Mutating a minibinder against Polyangium CutA

The target, divalent cation tolerance protein CutA from Polyangium: MGHRGHQHEYLLGKQGHGRDPQDREVTEYLLVHVTTRSAEEAEALGTAAVARRLAASAQVEAITTTHYRWKGALHAHPEHRVTLVSRAGLWDEIVAFVRATHSYELPQIVATPIAVGLPEFFAWIDENTGTSGGAP

The starting minibinder, 82 residues long: DPRLLSPEKVEEKANALIQALLEGGIDTMNWKDPTAADVRQTYEIIRNHMKTLGAPDELLARLEAAYEKREPEVAREEAARQ

Predicted structure:
């Protein structure tokens, strides 16, 4: 709430952080996890994401049981997951794609950063995502 | 599965996907010059998603009709760019 009765210019708190030149952004590459009701849906999402260069690769796996609460009730079902290996710069486009096609009302679309990896593997992700392979 | 879209929402989403094919599609339309191959790939992607959504056969037929309209338009535009 707390303004003190006059405006101050924000300085440097958000803009002025210099980035250490040796500090790689740990969030440049993501594993994007999307849970689906069926293997077919996970395969369709993975196939399309790779074809559209939204992901460099996609991994599909079975989830034996998801336990969850939904609108006050407890549920348990088998599910599937597709994991998209991609770049953080494609997050918004991946989300828009998945939401346009997903069969759930509220899909699980979450990501984990790839904290470290082989530099050659990251270069391969860059070469196989987006329109030009992007830069770190 | 209580998280699944209602049939009404499935139809809404399927119709939006069909419209995306007609208007320059999910797959290729960030930029301005799609090819006939781009339209075919987009059609196949959308068809697979409409199947996993459980879209009824009538909507799948509408998608096919949209492809048959859109592909020749893009093919002509592609040829004209040569």
């Amino acid at each position: 709430m707390g303004h003190r009765g006059h405006q101050h210019e924000y300085l440097l708190g958000k803009q002025g952080h210099g980035r250490d030149p040796q500090d790689r952004e740990v969030t440049e590459y993501l594993l994007v996890h999307v849970t689906t009701r069926s293997a077919e849906e996970a395969e369709a999402l993975g196939t399309a994401a790779v074809a559209r260069r939204l992901a460099a690769s996609a991994q599909v796996e079975a989830i034996t049981t998801t336990h969850y609460r939904w609108k006050g009730a407890l549920h348990a079902h088998p599910e599937h997951r597709v994991t998209l290996v991609s770049r953080a710069g494609l997050w918004d486009e991946i989300v828009a794609f998945v939401r346009a096609t997903h069969s759930y009302e509220l899909p699980q679309i979450v990501a984990t950063p790839i904290a470290v990896g082989l530099p050659e593997f990251f270069a391969w992700i860059d070469e196989n995502t987006g329109t030009s392979g992007g830069a770190p | 599965d209580p998280r699944l879209l209602s049939p009404e929402k499935v139809e809404e989403k399927a119709n939006a996907l069909i419209q995306a094919l007609l208007e320059g599609g999910i797959d290729t339309m960030n930029w301005k010059d799609p090819t006939a191959a781009d339209v075919r790939q987009t059609y196949e992607i959308i068809r697979n998603h409409m199947k996993t959504l459980g879209a009824p056969d009538e909507l799948l037929a509408r998608l096919e009709a949209a492809y048959e309209k859109r592909e020749p338009e893009v093919a002509r535009e592609e040829a004209a760019r040569q």

The site had two parts. The binder's N-terminal loop lay along target residues S103 to E105 and reached an aromatic patch formed by the target's Y68, W70 and Y104. The binder's first two helices covered a neighbouring, largely nonpolar target surface that included A44, L45, A48, F97 and T101, with R52 at its edge.

Every structure and binding outcome here was predicted, with no experimental measurements behind it. Each variant carried mutations in the binder and was compared with the baseline, meaning the best design up to that point.

1. G54N and R62K were applied to the starting design. G54, in a loop, only grazed target R37, and R62 in helix 3 had no stable target contact. Computed binding went up, and this variant became the baseline. Neither new side chain held onto the target, although binder L17 now met target A100 and binder I45 met target F97. Any effect was probably indirect, and the contacts did not show which mutation mattered.

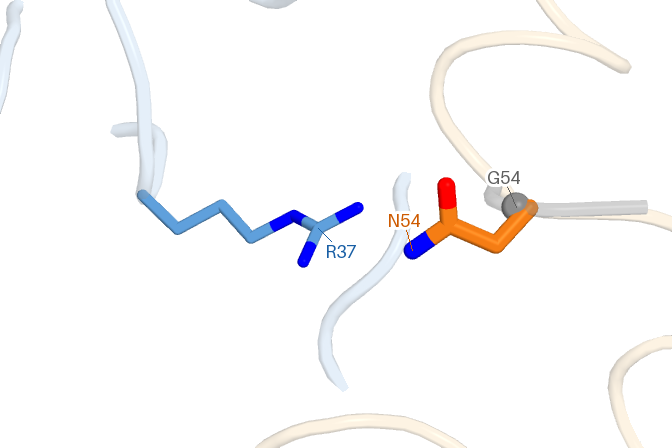
G54N beside target R37, with the old residue in gray, the new one in orange and the target in blue. These views use one predicted model apiece and draw its polar contacts as dashes; the discussion ignores those that don't recur across predictions.

2. H49N and T52S both changed helix 2, where H49 had rested against target A44, L45, F97 and T101, and T52 against target E41. Computed binding went down sharply. The binder could no longer be placed reliably, so there were no new contacts to read. Smaller polar side chains may have covered this mostly nonpolar surface poorly.

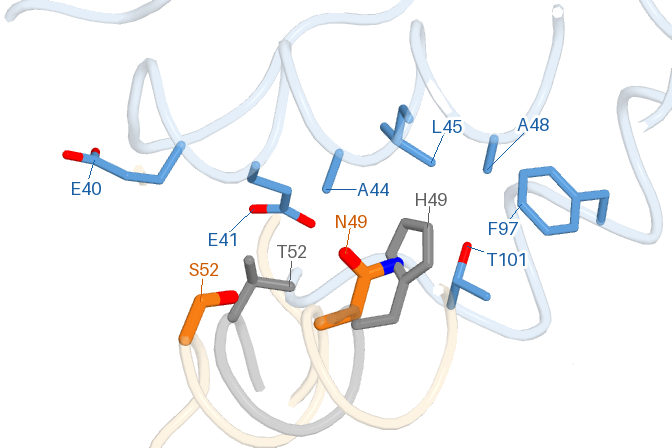
H49N and T52S laid onto the baseline pose, near target E41, A44, L45, F97 and T101.

3. I26M changed a helix 1 residue that touched target F97, and Q41S changed one that lay against target A51 and hydrogen-bonded to its backbone. Computed binding went down. M26 lay against target R52 instead, S41 made no lasting contact, and the hydrogen bond from binder T42 to target R52 disappeared. Serine was probably too short to replace glutamine, though the methionine may also have contributed.

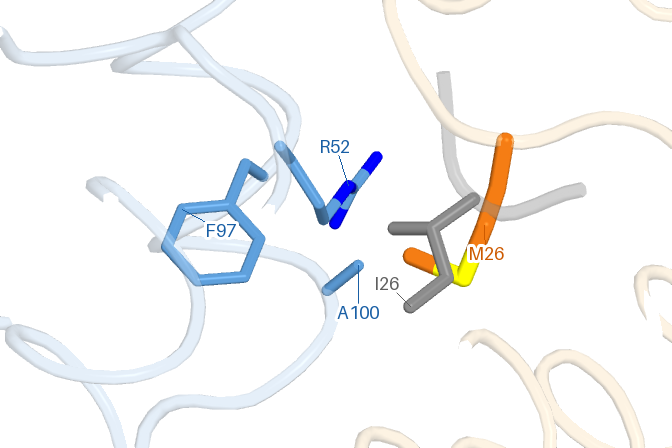
I26M with target R52, F97 and A100.

4. Q41D came with I45Y. Q41 had bonded to the backbone of target A51, while I45 sat among target A48, R52 and F97. Computed binding fell a long way, leaving no dependable pose. A tyrosine may have been too bulky for the space isoleucine filled, and aspartate could not have donated a hydrogen bond as glutamine can.

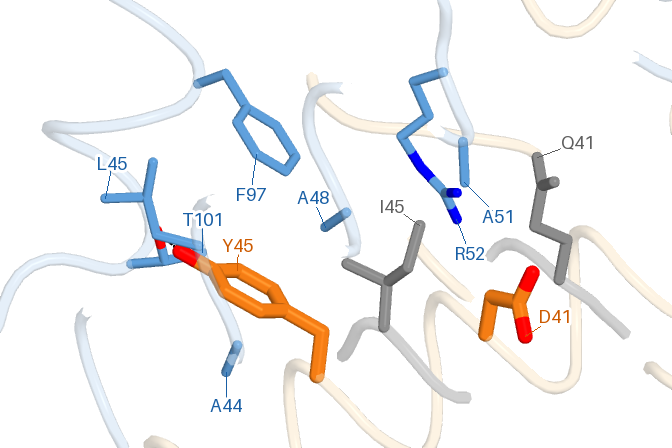
Q41D and I45Y, with target A48, A51, R52 and F97 among the surrounding residues.

5. Q41E and H49V again altered the partner of target A51 and the histidine lying on target A44, L45, F97 and T101. Computed binding stayed about level, and the baseline was kept. E41 still touched target A51 and formed a salt bridge with target R52, while V49 reached only target T101. The new charge pair may have offset the lost packing; in any case, histidine was not indispensable at 49.

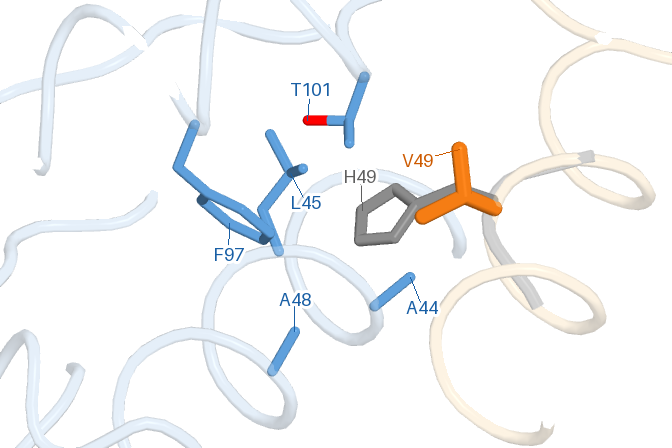
H49V with target A44, L45, A48, F97 and T101.

6. E8A replaced a helix 1 residue with no stable target contact, and W31R a loop residue that just brushed target R52. Computed binding went up by a large margin, making this the new baseline. A8 stayed clear of the target, while R31 lay against target R53 despite their like charges. The binder shifted, bringing its V10, K13 and L17 against target S103, H102 and A44 respectively, and giving up contacts such as binder I26 with target F97. This reseating seemed a likelier explanation than the arginine pairing alone, but neither mutation was tested separately.

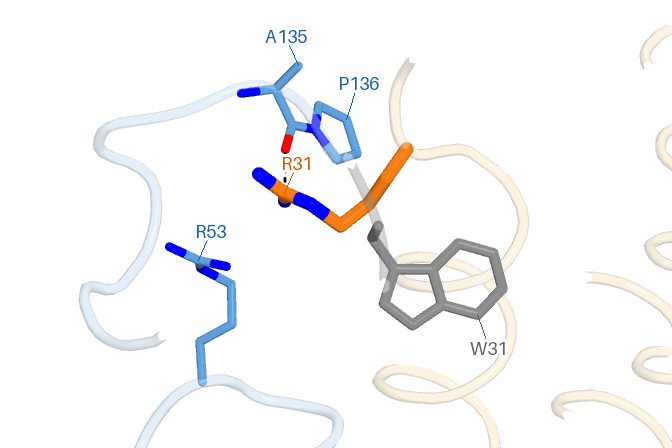
W31R with target R53, A135 and P136, the old binder laid onto the new pose.

7. D1N and R31Y followed. D1 had touched and hydrogen-bonded to target Y104, near the like charge of target E79, and R31 had leaned on target R53. Computed binding dropped steeply. N1 kept the contacts with target Y104, but Y31 moved to target R52, and the binder shifted and lost the contacts its V10, K13 and L17 had just gained. That suggested position 31 influenced how the helices were seated.

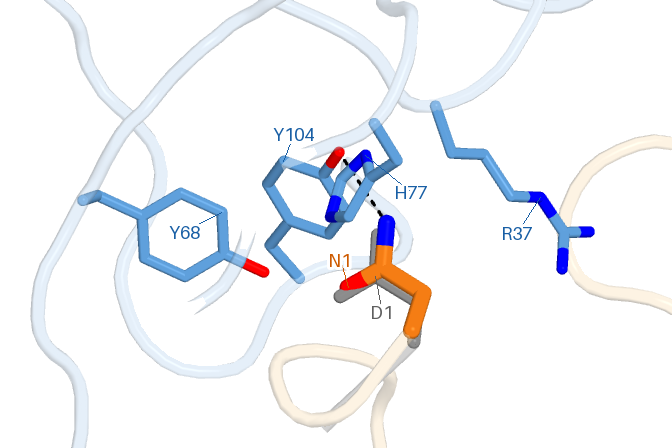
D1N with target R37, Y68, H77 and Y104.

8. L17K and T52D put charges where L17 had contacted target A44, L45 and T101, and where T52 had contacted target E40. The result was a large fall in computed binding, with no trustworthy pose. Burying a lysine on a nonpolar patch is costly, as is placing an aspartate beside a glutamate, so either could have been responsible.

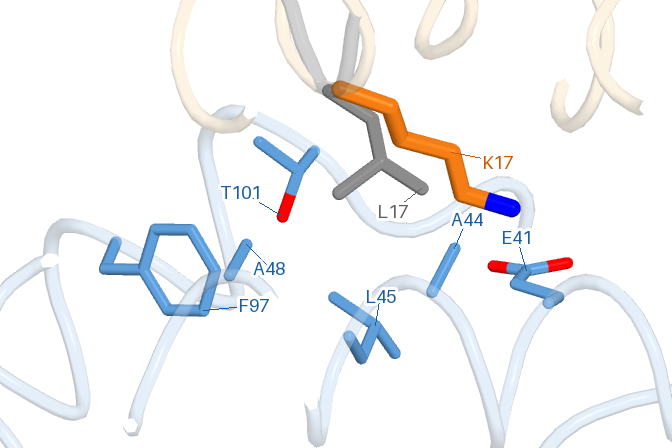
L17K laid onto the baseline pose, near target A44, L45, F97 and T101.

9. L4F altered the loop leucine lying against target R37, S103 and Y104, and L21K the helix 1 leucine on target T47 and A48. Computed binding went far down, and the binder's placement became uncertain. The ring may have crowded the loop, or the lysine may have brought an unpaired charge into the helical contact.

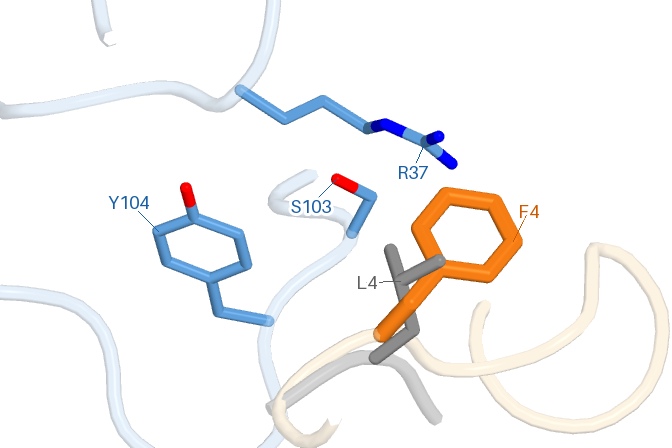
L4F with target R37, S103 and Y104.

10. L4I changed that same loop leucine, together with K13R. K13 had hydrogen-bonded to the backbone of target R99 and lain along target A100, T101 and H102. Computed binding hardly moved, so neither mutation was kept. I4 retained target R37 and Y104 but not S103, while R13 preserved the lysine's contacts and added a bond to the backbone of target H102. Both conservative replacements appeared to do much the same job as the originals.

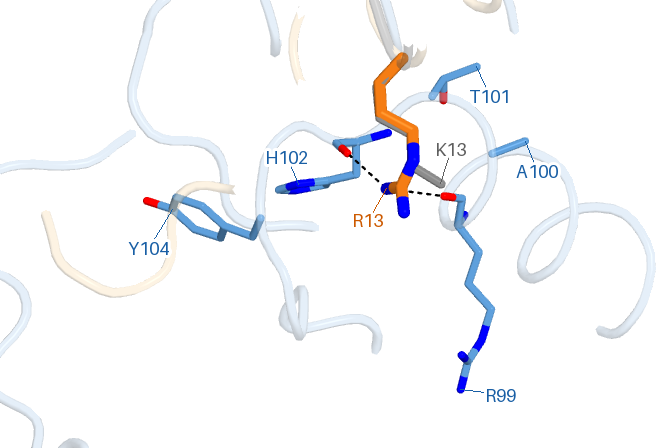
K13R with target R99, A100, T101, H102 and Y104.

11. K9E and E44R reversed a charge on each of the first two helices, at positions with no lasting target contact. Computed binding was essentially unchanged, and the baseline stood. The new side chains did not engage the target either, which probably explained the tolerance.

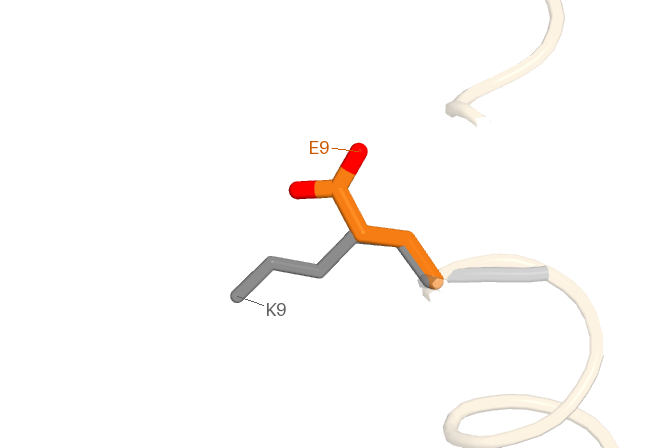
K9E, with no target residue near enough to be drawn.

12. R3L was paired with N30Y. N30 had merely skimmed target P136. R3 had lain against target Y68, W70 and Y104, hydrogen-bonded to both tyrosines, formed a salt bridge with target E79 and paired its backbone with that of target E105. Computed binding went down heavily, and no reliable pose emerged. Leucine could supply neither the charge nor the side-chain hydrogen bonds, making the loss of R3 the likelier cause, though it was not isolated.

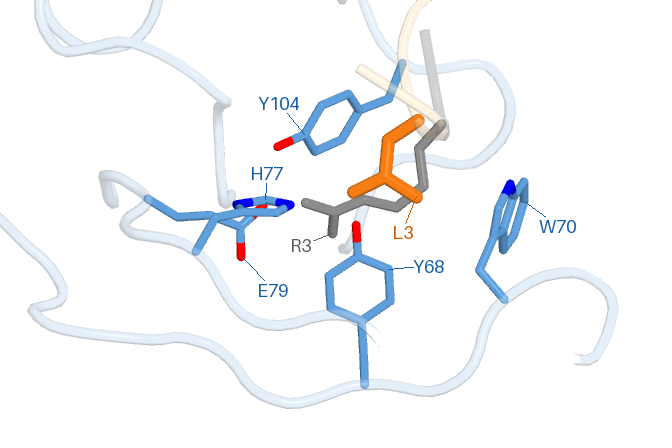
R3L with target Y68, W70, H77, E79 and Y104.

13. A20S added a hydroxyl where A20 touched target F97, and R31W restored tryptophan where R31 touched target R53. Computed binding decreased greatly. Neither new residue kept a stable contact, and as the pose shifted, binder V10, K13 and L17 lost the same contacts as in variant 7. The repetition pointed toward arginine at 31 supporting the baseline pose, although a polar serine next to target F97 could also have hurt.

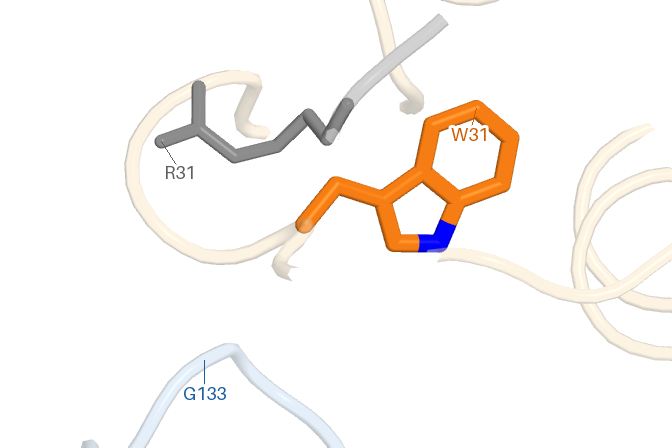
R31W with target G133, the old binder laid onto the new pose.

14. G24L and I45R enlarged residues at the fringe of the interface, G24 having only grazed target A51 and R52, and I45 target T47. Computed binding went down substantially. L24 reached target A51 and R45 hydrogen-bonded to target T47, but binder T28 lost its bond to the backbone of target A51, and binder R31 left target R53. The extra bulk may have propped the end of helix 1 away from the target.

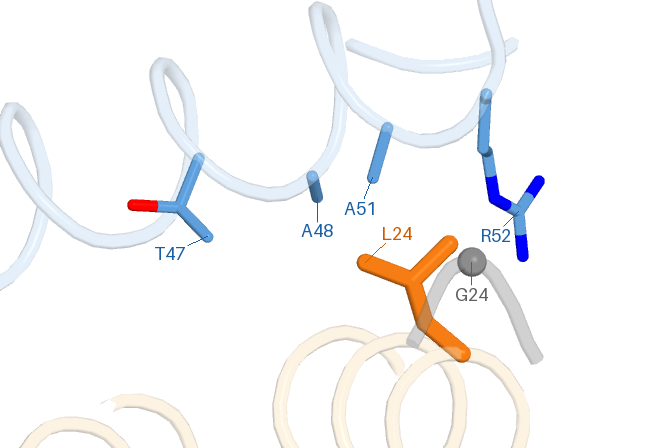
G24L with target T47, A48, A51 and R52.

15. P2R replaced the proline nestled against target Y68, W70 and H75, and L17F the leucine on target A44, L45 and T101. A steep decline in computed binding followed. R2 kept the backbone hydrogen bond to target W70 and still touched H75, but no longer packed against the Y68 and W70 rings. F17 had the same partners as leucine. Lost aromatic packing offered one explanation, and a poorer fit of the larger residue at 17 another.

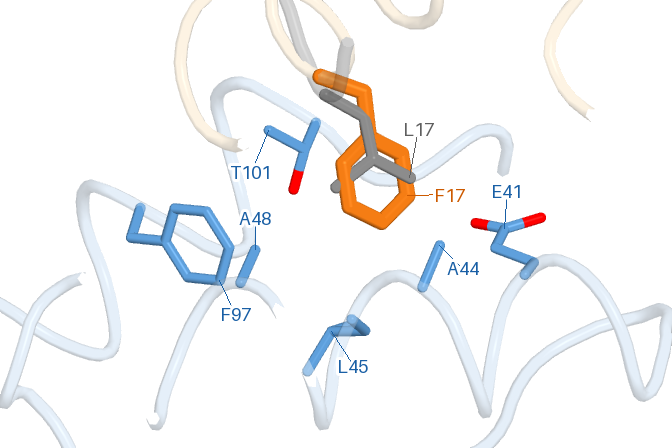
L17F with target A44, L45, A48, F97 and T101.

16. L17Y and L21Y exchanged both leucines for tyrosines, at the contacts with target A44, L45 and T101 and with target T47 and A48 respectively. Computed binding went down sharply. In a shifted pose, Y17 hydrogen-bonded to target R52 and touched target F97 and A100, while Y21 lay on target R52. Binder T28 and R31 lost their hold on target A51 and R53. The larger, more polar rings apparently did not fit where the leucines had.

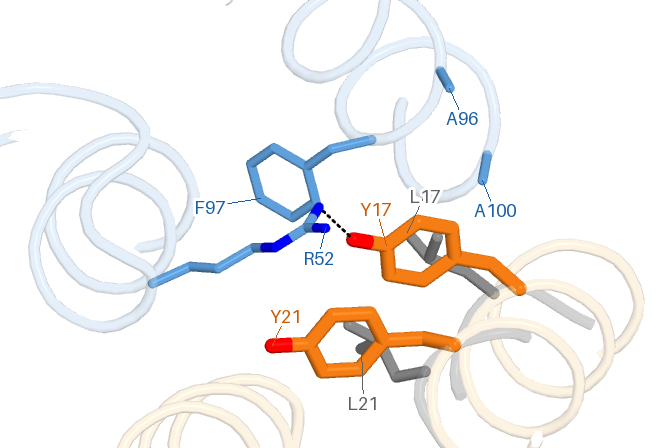
L17Y and L21Y with target R52, A96, F97 and A100, the old binder laid onto the new pose.

17. D1K and P2D changed the binder's tip, where D1 had bonded to target Y104 and P2 had rested on target Y68, W70 and H75. Computed binding held roughly steady, and the baseline remained. K1 only brushed target W70 and H75, and binder R3 lost its hydrogen bond to target Y104. D2 kept the backbone bond to target W70 and gained a salt bridge with target R37. That bridge, unavailable to the arginine in variant 15, may have compensated for losing the proline.

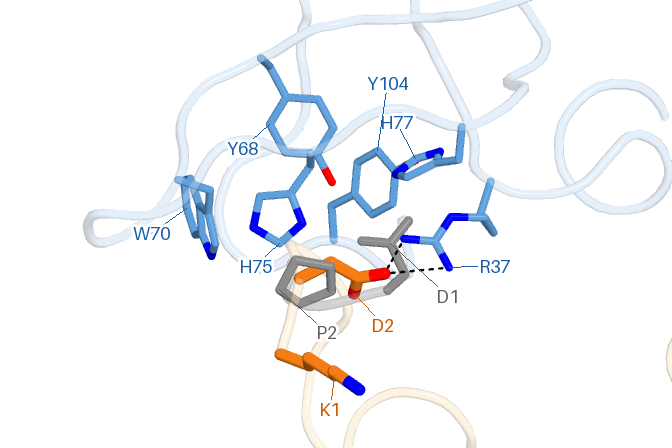
D1K and P2D with target R37, Y68, W70, H75, H77 and Y104.

18. L17A trimmed the side chain on target A44, L45 and T101, while A20R lengthened the one on target F97. Computed binding ended far below the baseline. A17 reached only target T101, R20 lay against target A96, and the shifted binder lost the contact between its V10 and target S103. A gap at 17, crowding at 20, or both could have unseated helix 1.

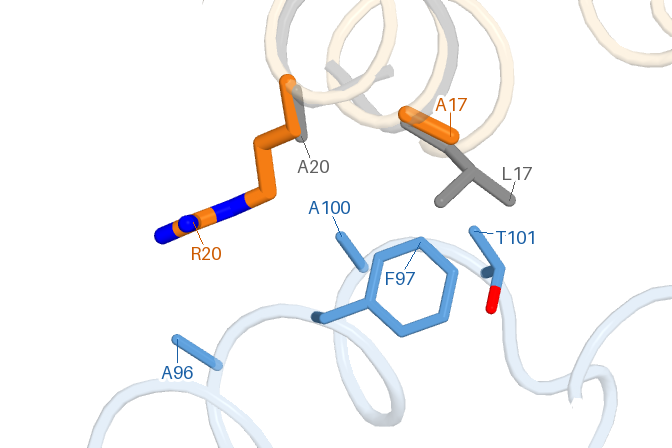
L17A and A20R with target A96, F97, A100 and T101, the old binder laid onto the new pose.

The best design overall was variant 6, carrying E8A, W31R, G54N and R62K. Its computed binding was far above that of the starting design, and its interface was predicted with confidence.

Its sequence: DPRLLSPAKVEEKANALIQALLEGGIDTMNRKDPTAADVRQTYEIIRNHMKTLNAPDELLAKLEAAYEKREPEVAREEAARQ

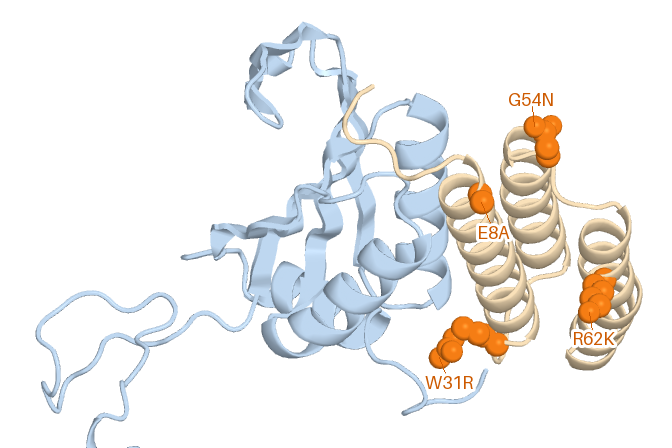
The final complex, with the target in pale blue, the binder in pale orange and the side chains that differ from the start as orange spheres.

For this target, the predictions favored an N-terminal loop whose backbone paired with target S103 and E105, with arginine at binder position 3 reaching the aromatic patch and target E79. Leucine or isoleucine suited position 4. Proline suited position 2, although aspartate bridging to target R37 was tolerated alongside D1K.

On the binder's helix 1, they favored lysine or arginine at 13 to bond with the target backbone, leucines at 17 and 21 for the nonpolar surface, and small residues at 20 and 24. Arginine at 31 accompanied the preferred pose, in which binder T28 bonded to target A51, and binder H49 and T52 rested on the target helix spanning E40 to T47. Charge reversals at binder positions 9 and 44, outside the interface, made little difference.

Because the mutations came in pairs, these single-position preferences remained inferences. The changes to avoid, going by the predictions, were removing binder R3 or R31, putting charged or aromatic residues at 17 and 21, adding bulk at 20, 24 or 45, and placing small polar residues at both 49 and 52. New hydrogen bonds did not rescue computed binding in variants that disturbed the seating of helix 1.